The target is a WXG100 family type VII secretion target from Nocardia.

Target sequence: MGGGADSFAVDIAALRIAAATLRDSAESLRLQARRIDEHMFGIGNDEAGRNYAEHGMSVHRGLEHLAGWLRDWATATATTASGLDTAVTEYERTDRERAEQTPR

Starting binder: DDDDDDDDDEKLEILEEMEEFLRKELKLIKKQNKYLDEFIEDLKDYLKSDGGSDYDKAQAKIYIGKMKDLKKEMKKFKEELEEAIEKVKKAKKK

This is the structural model for those sequences.
């Protein structure tokens, strides 16, 4: 971007970096949810075939909830990142159109 | 329309929309951080119980660490969101 772009370019770059960071975090959250699914514990088969007490069942249900919650969080975070990118793009379009209306 | 006043109003609306997205995510982080605190306590209580295999107790300890790491990532996230909000607010005043 040109002109008084030093201040504008810094603001836009920071906001685009924030959007990229949010996308990276969304992917990390999805990976963590997958790893929870792959490493469930608390109930089911141990080596002795025993289900554990109410605490074990509560922890297993907590892991299921956490995995689902992490996926929902990742979706919300990705949506926010996309919203931020769209808003930044619309801001850039508006600024470009203003510059074209007052050339030189 | 291409009027200068209309362009300034459009930029303000865009900046308000940006701030709304950022603040909505900030609210979500606060709610989820509270859940993580509660789940960490559930895992610690599980570790103190008499039940559970050695494997399950080892997994509970691993998950306590993972939840604490997730909280650290969320704190960094929160700080980045707050910085972005401040930049948007600064742009709105100009």
């Amino acid at each position: 971007m040109g002109g008084g772009a030093d201040s504008f370019a810094v603001d836009i770059a920071a906001l685009r970096i924030a959007a990229a960071t949010l996308r990276d975090s969304a992917e990390s959250l999805r990976l963590q949810a997958r790893r929870i699914d792959e490493h469930m514990f608390g109930i089911g088969n141990d080596e002795a075939g025993r289900n554990y007490a109410e605490h074990g069942m509560s922890v297993h249900r907590g892991l299921e909830h956490l995995a689902g919650w992490l996926r929902d969080w990742a979706t919300a975070t990705a949506t926010t990142a996309s919203g931020l990118d769209t808003a930044v793009t619309e801001y850039e379009r508006t600024d470009r159109e203003r510059a074209e209306q007052t050339p030189r | 329309d291409d009027d200068d006043d209309d362009d300034d109003d459009e930029k303000l609306e865009i900046l308000e929309e940006m701030e709304e997205f950022l603040r909505k995510e900030l609210k979500l982080i606060k709610k989820q951080n509270k859940y993580l605190d509660e789940f960490i306590e559930d895992l610690k209580d599980y570790l103190k119980s008499d039940g559970g295999s050695d494997y399950d107790k080892a997994q509970a300890k691993i998950y306590i660490g993972k939840m604490k790491d997730l909280k650290k990532e969320m704190k960094k996230f929160k700080e980045e969101l707050e910085e972005a909000i401040e930049k948007v607010k600064k742009a709105k005043k100009k």

Nothing here was measured in the lab; both the structures and the effects on binding are computational predictions.

## Round 1: F39Q, D56T, E73R

Together, F39Q, D56T and E73R are predicted to weaken binding, so the starting design remains the incumbent. There, binder Phe39 lies against target Gly62, Leu63 and Leu66, binder Asp56 meets target Phe41, and binder Glu73 only grazes target Ser28. The variant cannot be placed reliably on the target, so its contacts are unknown. A polar amide facing two leucines is one plausible cost.

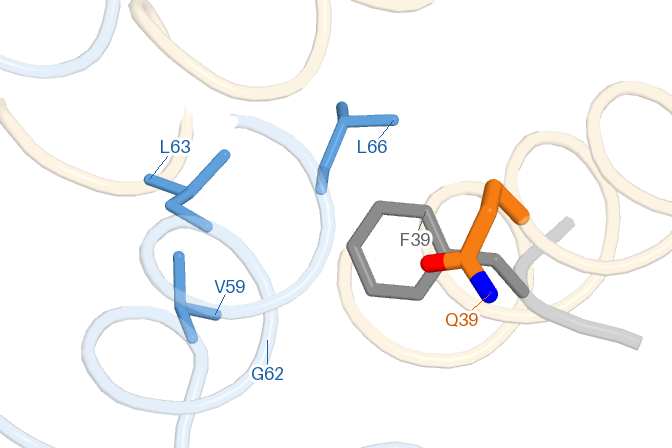
F39Q near target Val59, Gly62, Leu63 and Leu66, with the old side chain in gray, the new one in orange and target residues in blue. Only one of the repeated predictions is pictured each time, with dashes for its possible hydrogen bonds; the description keeps to bonds found in a majority of the models.

## Round 2: D42E, D50P

Computed binding goes up with D42E and D50P, and both are kept. Binder Asp42 hardly reaches target Val59, whereas glutamate, one methylene longer, rests on it and hydrogen-bonds to target Ser58. In the binder's loop, Pro50 brushes target Tyr52, while binder Ser49 loses its packing against target His55. Longer reach, a stiffer loop or both could account for the gain.

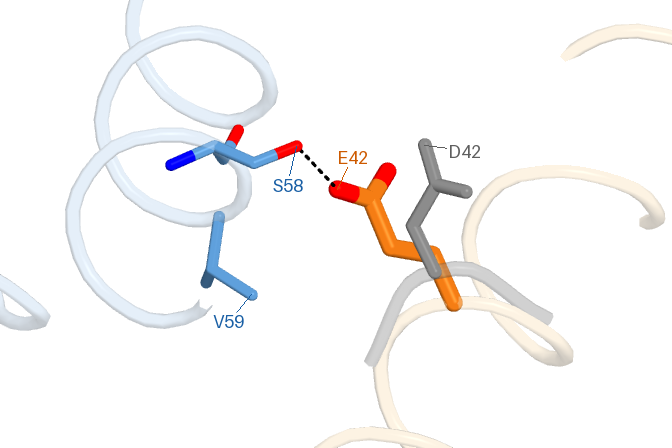
D42E beside target Ser58 and Val59.

## Round 3: F21I, M74E

The pair F21I and M74E is predicted to be neutral, and the incumbent stays. Isoleucine at binder position 21 covers target Thr80 and Gly83 as phenylalanine does, so a ring may be unnecessary there. Binder Glu74 gives up the methionine's contact with target Trp73, with no evident net penalty.

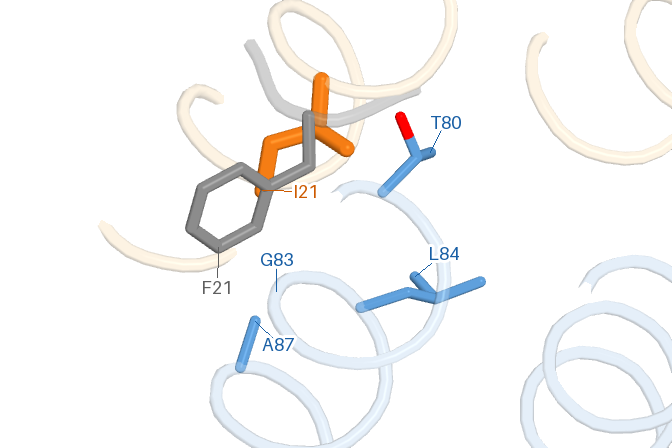
F21I with target Thr80, Gly83, Leu84 and Ala87.

## Round 4: E10D, L36D, V88I

The variant carrying E10D, L36D and V88I underperforms in silico and is dropped. Shortening binder Glu10 removes a hydrogen bond to target Thr94, though also a likely repulsion from target Glu90. Binder Asp36 loses the leucine's light contact with target Leu66, while binder Ile88 still sits on target Leu15. Aspartate is a poor helix former, and adding two may outweigh the contacts gained elsewhere.

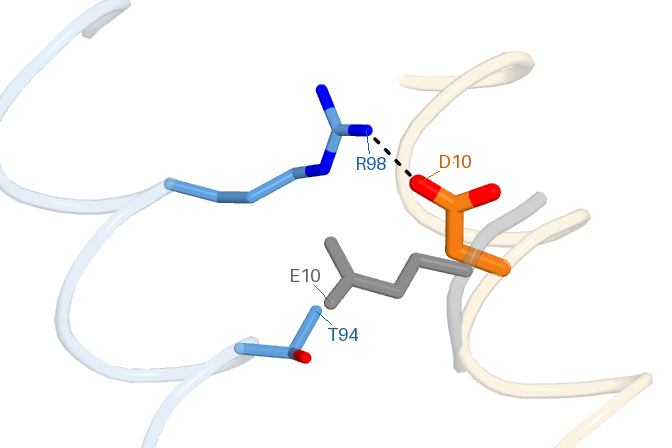
E10D near target Thr94 and Arg98.

## Round 5: K66Q, M74E

K66Q with M74E leaves computed binding about level, so neither is adopted. Binder Lys66 sits near the equally positive target Arg35, and glutamine replaces that pairing with a hydrogen bond. This time binder Glu74 stays against target Trp73. The contacts look favorable and don't explain the lack of a gain.

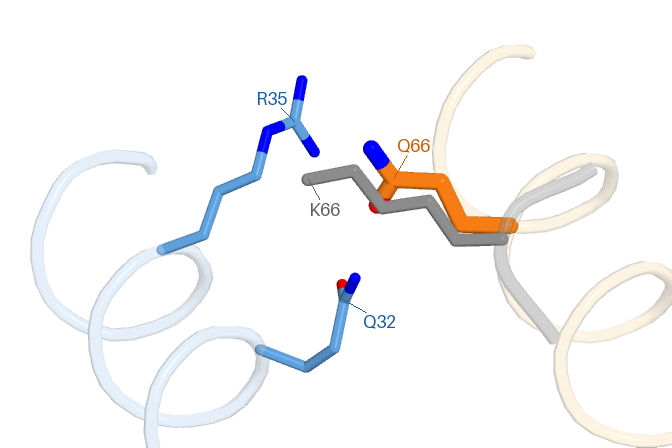
K66Q alongside target Gln32 and Arg35.

## Round 6: Q32N, F39M

Combining Q32N and F39M gives a design that is inferior by the score and is set aside. Binder Asn32 keeps the glutamine's contacts with target Trp69 and Trp73. Binder Met39 still reaches target Gly62 and Leu63 but misses Leu66, which suggests that a flexible chain covers this patch less well than a flat ring.

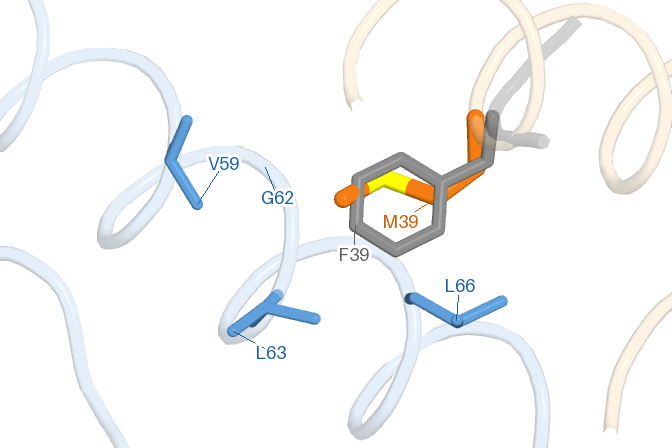
F39M facing target Val59, Gly62, Leu63 and Leu66.

## Round 7: Q32N, Y35R

Q32N, now paired with Y35R, is predicted to strengthen binding, and both changes join the incumbent. Binder position 32 still touches target Trp69 and Trp73, and binder Arg35 takes over the tyrosine's place on Trp69. A cation–π interaction with the indole is a possible reason for the gain. Elsewhere, binder Leu70 and Ala91 pick up target Leu29 and Val10, respectively. Since Q32N also appears in round 6, its partners probably decide the two outcomes.

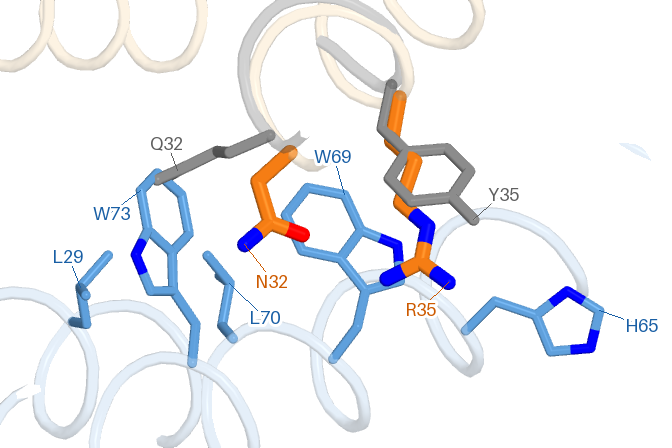
Q32N and Y35R among target Leu29, His65, Trp69, Leu70 and Trp73.

## Round 8: G52R, Y63H

With G52R and Y63H, the design roughly ties the incumbent in silico and does not replace it. Like the tyrosine, binder His63 contacts target Ile36, Phe41 and Leu63 and hydrogen-bonds to the backbone of target His39, so another polar ring seems able to serve. New hydrogen bonds from binder Arg52 to target His55 and from binder Glu73 to target Ser28 bring no net benefit.

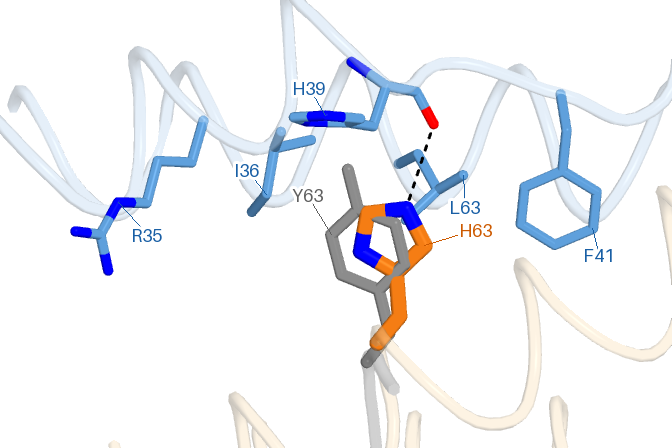
Y63H amid target Arg35, Ile36, His39, Phe41 and Leu63.

## Round 9: F39H, E42D, Y55F

F39H, E42D and Y55F send computed binding sharply down and are discarded. Binder His39 holds on to target Leu66 but loses Gly62 and Leu63. Returning binder position 42 to aspartate forfeits target Ser58 and Val59, while binder position 55 makes no lasting contact with either ring. Thinner coverage of one stretch of target helix is the likely cause.

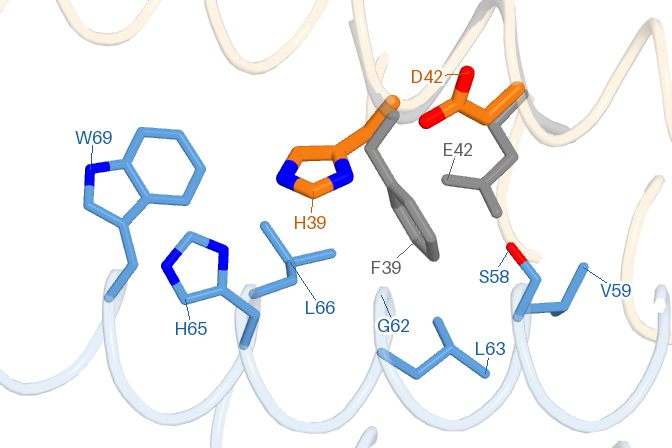
F39H and E42D with target Ser58, Val59, Gly62, Leu63, His65, Leu66 and Trp69.

## Round 10: L15M, K87Y

The combination of L15M and K87Y is predicted to be deleterious, and the incumbent holds. Binder Met15 keeps target Tyr91 but lacks the leucine's contact with target Val10. Binder Tyr87 still lies on target Asp11 and Ala14, yet being uncharged, it cannot form the lysine's salt bridge to Asp11. Either loss could matter.

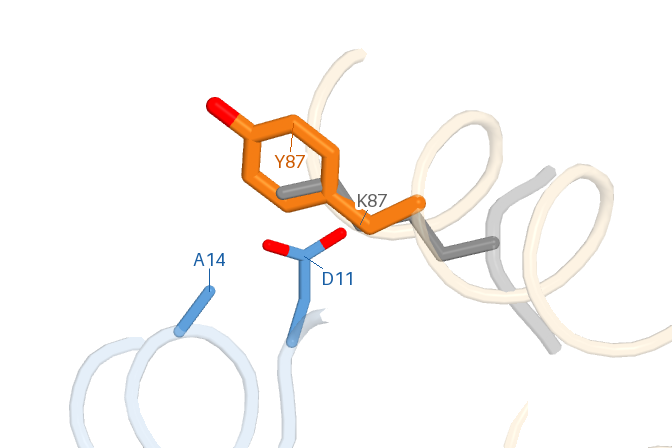
K87Y next to target Asp11 and Ala14.

## Round 11: E25T, Y63F

E25T plus Y63F underperforms in silico by a wide margin, so neither is kept. The short binder Thr25 retains target Leu22 but loses both packing and a hydrogen bond with target Thr77. Lacking a hydroxyl, binder Phe63 cannot bond to the backbone of target His39, and it also leaves target Leu63. Both hydrogen bonds may be valuable, though their effects can't be separated here.

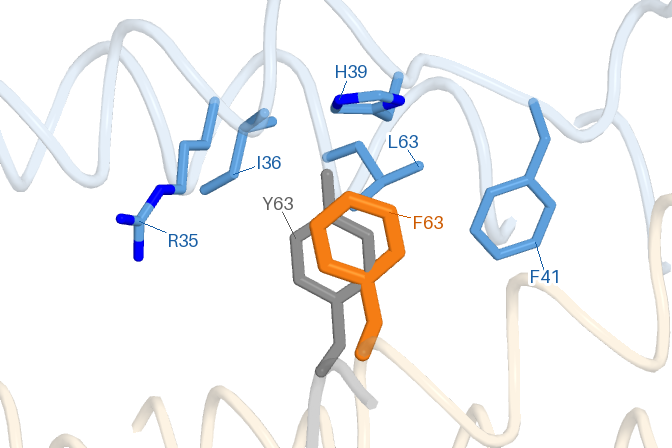
Y63F with target Arg35, Ile36, His39, Phe41 and Leu63.

## Round 12: E25Q, M74Q

After E25Q and M74Q, computed binding is essentially unchanged, and the incumbent stays. Binder Gln25 preserves the glutamate's contacts, including the hydrogen bond to target Thr77, which suggests that reach matters more than charge there. Binder Gln74 remains on target Trp73 and adds a hydrogen bond to target Ser25, another sign that this position tolerates polar residues.

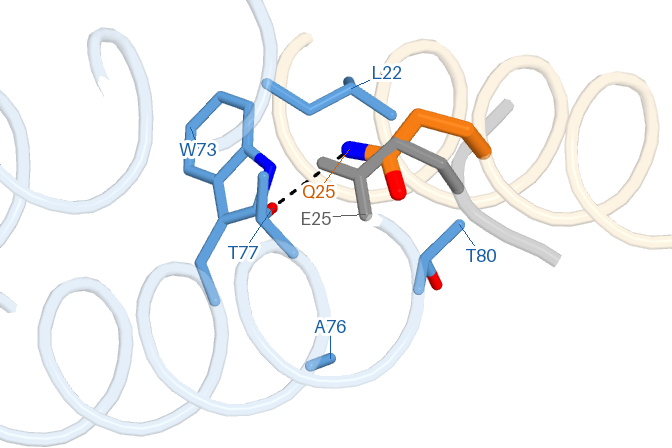
E25Q near target Leu22, Trp73, Ala76, Thr77 and Thr80.

## Round 13: L22V, A60L

L22V and A60L are predicted to weaken binding greatly and are rejected. Binder Leu22 skims target Leu15 and Leu84, and valine reaches only the latter. Binder position 60 meets target Phe41 either way, but leucine needs much more room than alanine. That bulk might shift the binder, which would fit the loss of contacts elsewhere with target Val10, Asp11 and Ser58. Valine could also loosen the binder's own core.

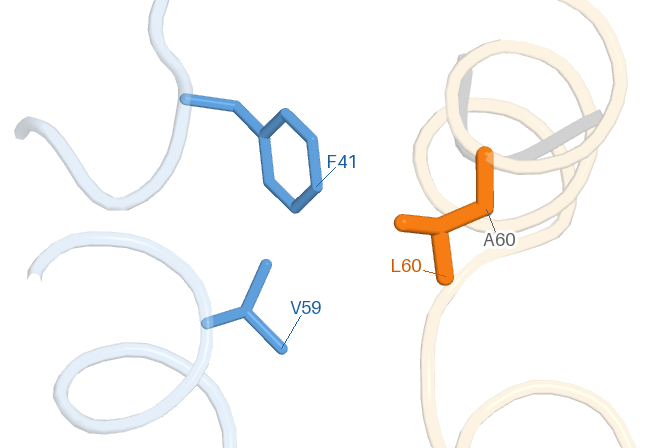
A60L beside target Phe41 and Val59.

## Round 14: D5L, M18F, L43V

The set D5L, M18F and L43V is far inferior by the score and goes no further. Binder Met18 nestles among target Leu15, Leu84, Ala87, Val88 and Tyr91. Phenylalanine loses Tyr91, perhaps because a rigid ring adapts less well to this pocket. Binder Val43 also drops a glancing contact with target Phe41, and binder position 5 stays off the interface. Contacts with target Val10 and Asp11 slip too, so the disturbance may extend beyond the changed sites.

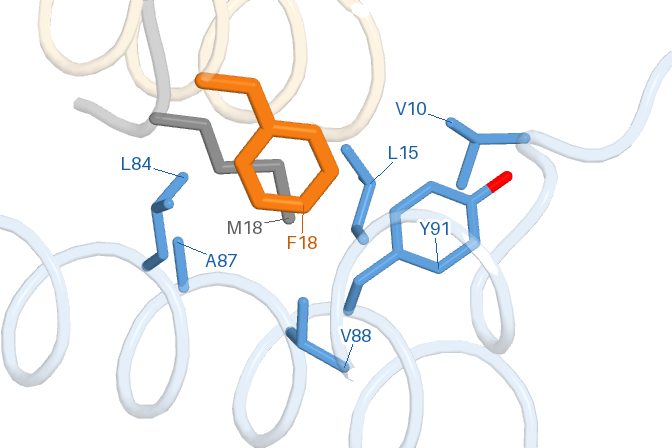
M18F among target Val10, Leu15, Leu84, Ala87, Val88 and Tyr91.

## Round 15: D56N, M67F, F77A

With D56N, M67F and F77A, the design outperforms the incumbent in silico and replaces it. Binder Asn56 stays on target Phe41 and adds a hydrogen bond to the backbone of target Gly42, possibly because an amide can donate where a carboxylate cannot. Binder Phe67 keeps the methionine's contact with target Leu66 and extends to Ile36. Binder Ala77 gives up the ring's packing on target Thr21 and Leu22, so it may be tolerated rather than helpful.

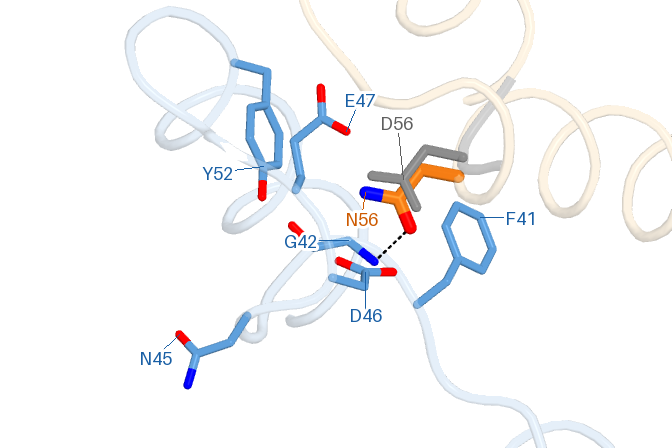
D56N near target Phe41, Gly42, Asn45, Asp46, Glu47 and Tyr52.

## Round 16: K11E, K94N

K11E and K94N together are predicted to be neutral and are not retained. Binder Lys11 forms a salt bridge with target Asp95. Glutamate pairs with target Arg98 instead and bonds to the Asp95 backbone, but sits near that residue's negative charge, so the effects may cancel. Binder Asn94 trades packing on target Ser7 for a faint contact with target Phe8.

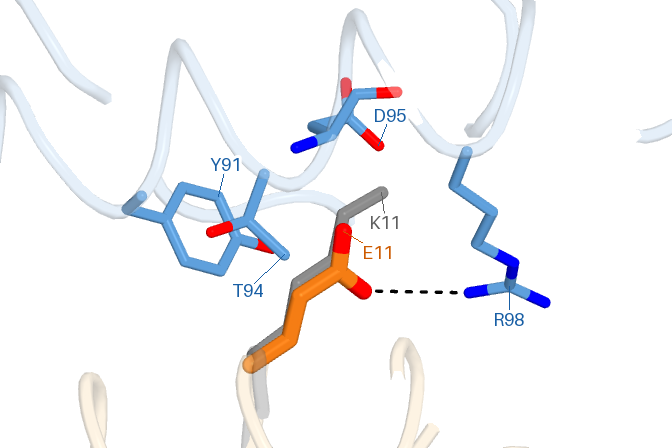
K11E with target Tyr91, Thr94, Asp95 and Arg98.

## The resulting design and what the target favors

The best design is the one from round 15, carrying Q32N, Y35R, D42E, D50P, D56N, M67F and F77A. Its predicted binding is far stronger than the starting design's, and its interface is modelled with confidence.

Final binder: DDDDDDDDDEKLEILEEMEEFLRKELKLIKKNNKRLDEFIEELKDYLKSPGGSDYNKAQAKIYIGKFKDLKKEMKKAKEELEEAIEKVKKAKKK

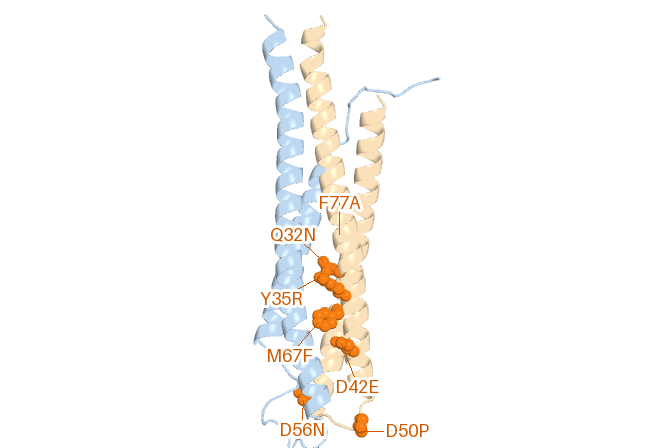
The final complex, with the target in pale blue, the binder in pale orange and side chains that differ from the start as orange spheres.

The predictions favor two binder helices that lay well-fitted nonpolar side chains along the target. Because the changes came in groups, each positional preference is an inference. The most consistent case is binder Phe39 on target Gly62, Leu63 and Leu66, since every variant replacing it fares worse. Also favored are a flexible binder Met18 in the pocket around target Leu84, binder Leu15 on target Val10 and Tyr91, a small binder Ala60 against target Phe41, and binder Phe67 spanning target Ile36 and Leu66.

Among polar contacts, the predictions favor a hydrogen-bonding ring at binder position 63 for the target His39 backbone, and glutamate or glutamine at binder position 25 for target Thr77. Binder Arg35, Asn56 and Lys87 appear to suit target Trp69, Gly42 and Asp11, respectively. Designs with glutamate at binder position 42 fare better than those with aspartate, although its bond to target Ser58 is absent from the final model.

Binder positions 11, 21, 66 and 74 look tolerant of the substitutions tried. The binder changes to avoid are those that add bulk at 18 or 60, replace the phenyl ring at 39, shorten the side chain at 25, or remove the hydrogen-bond donor at 63.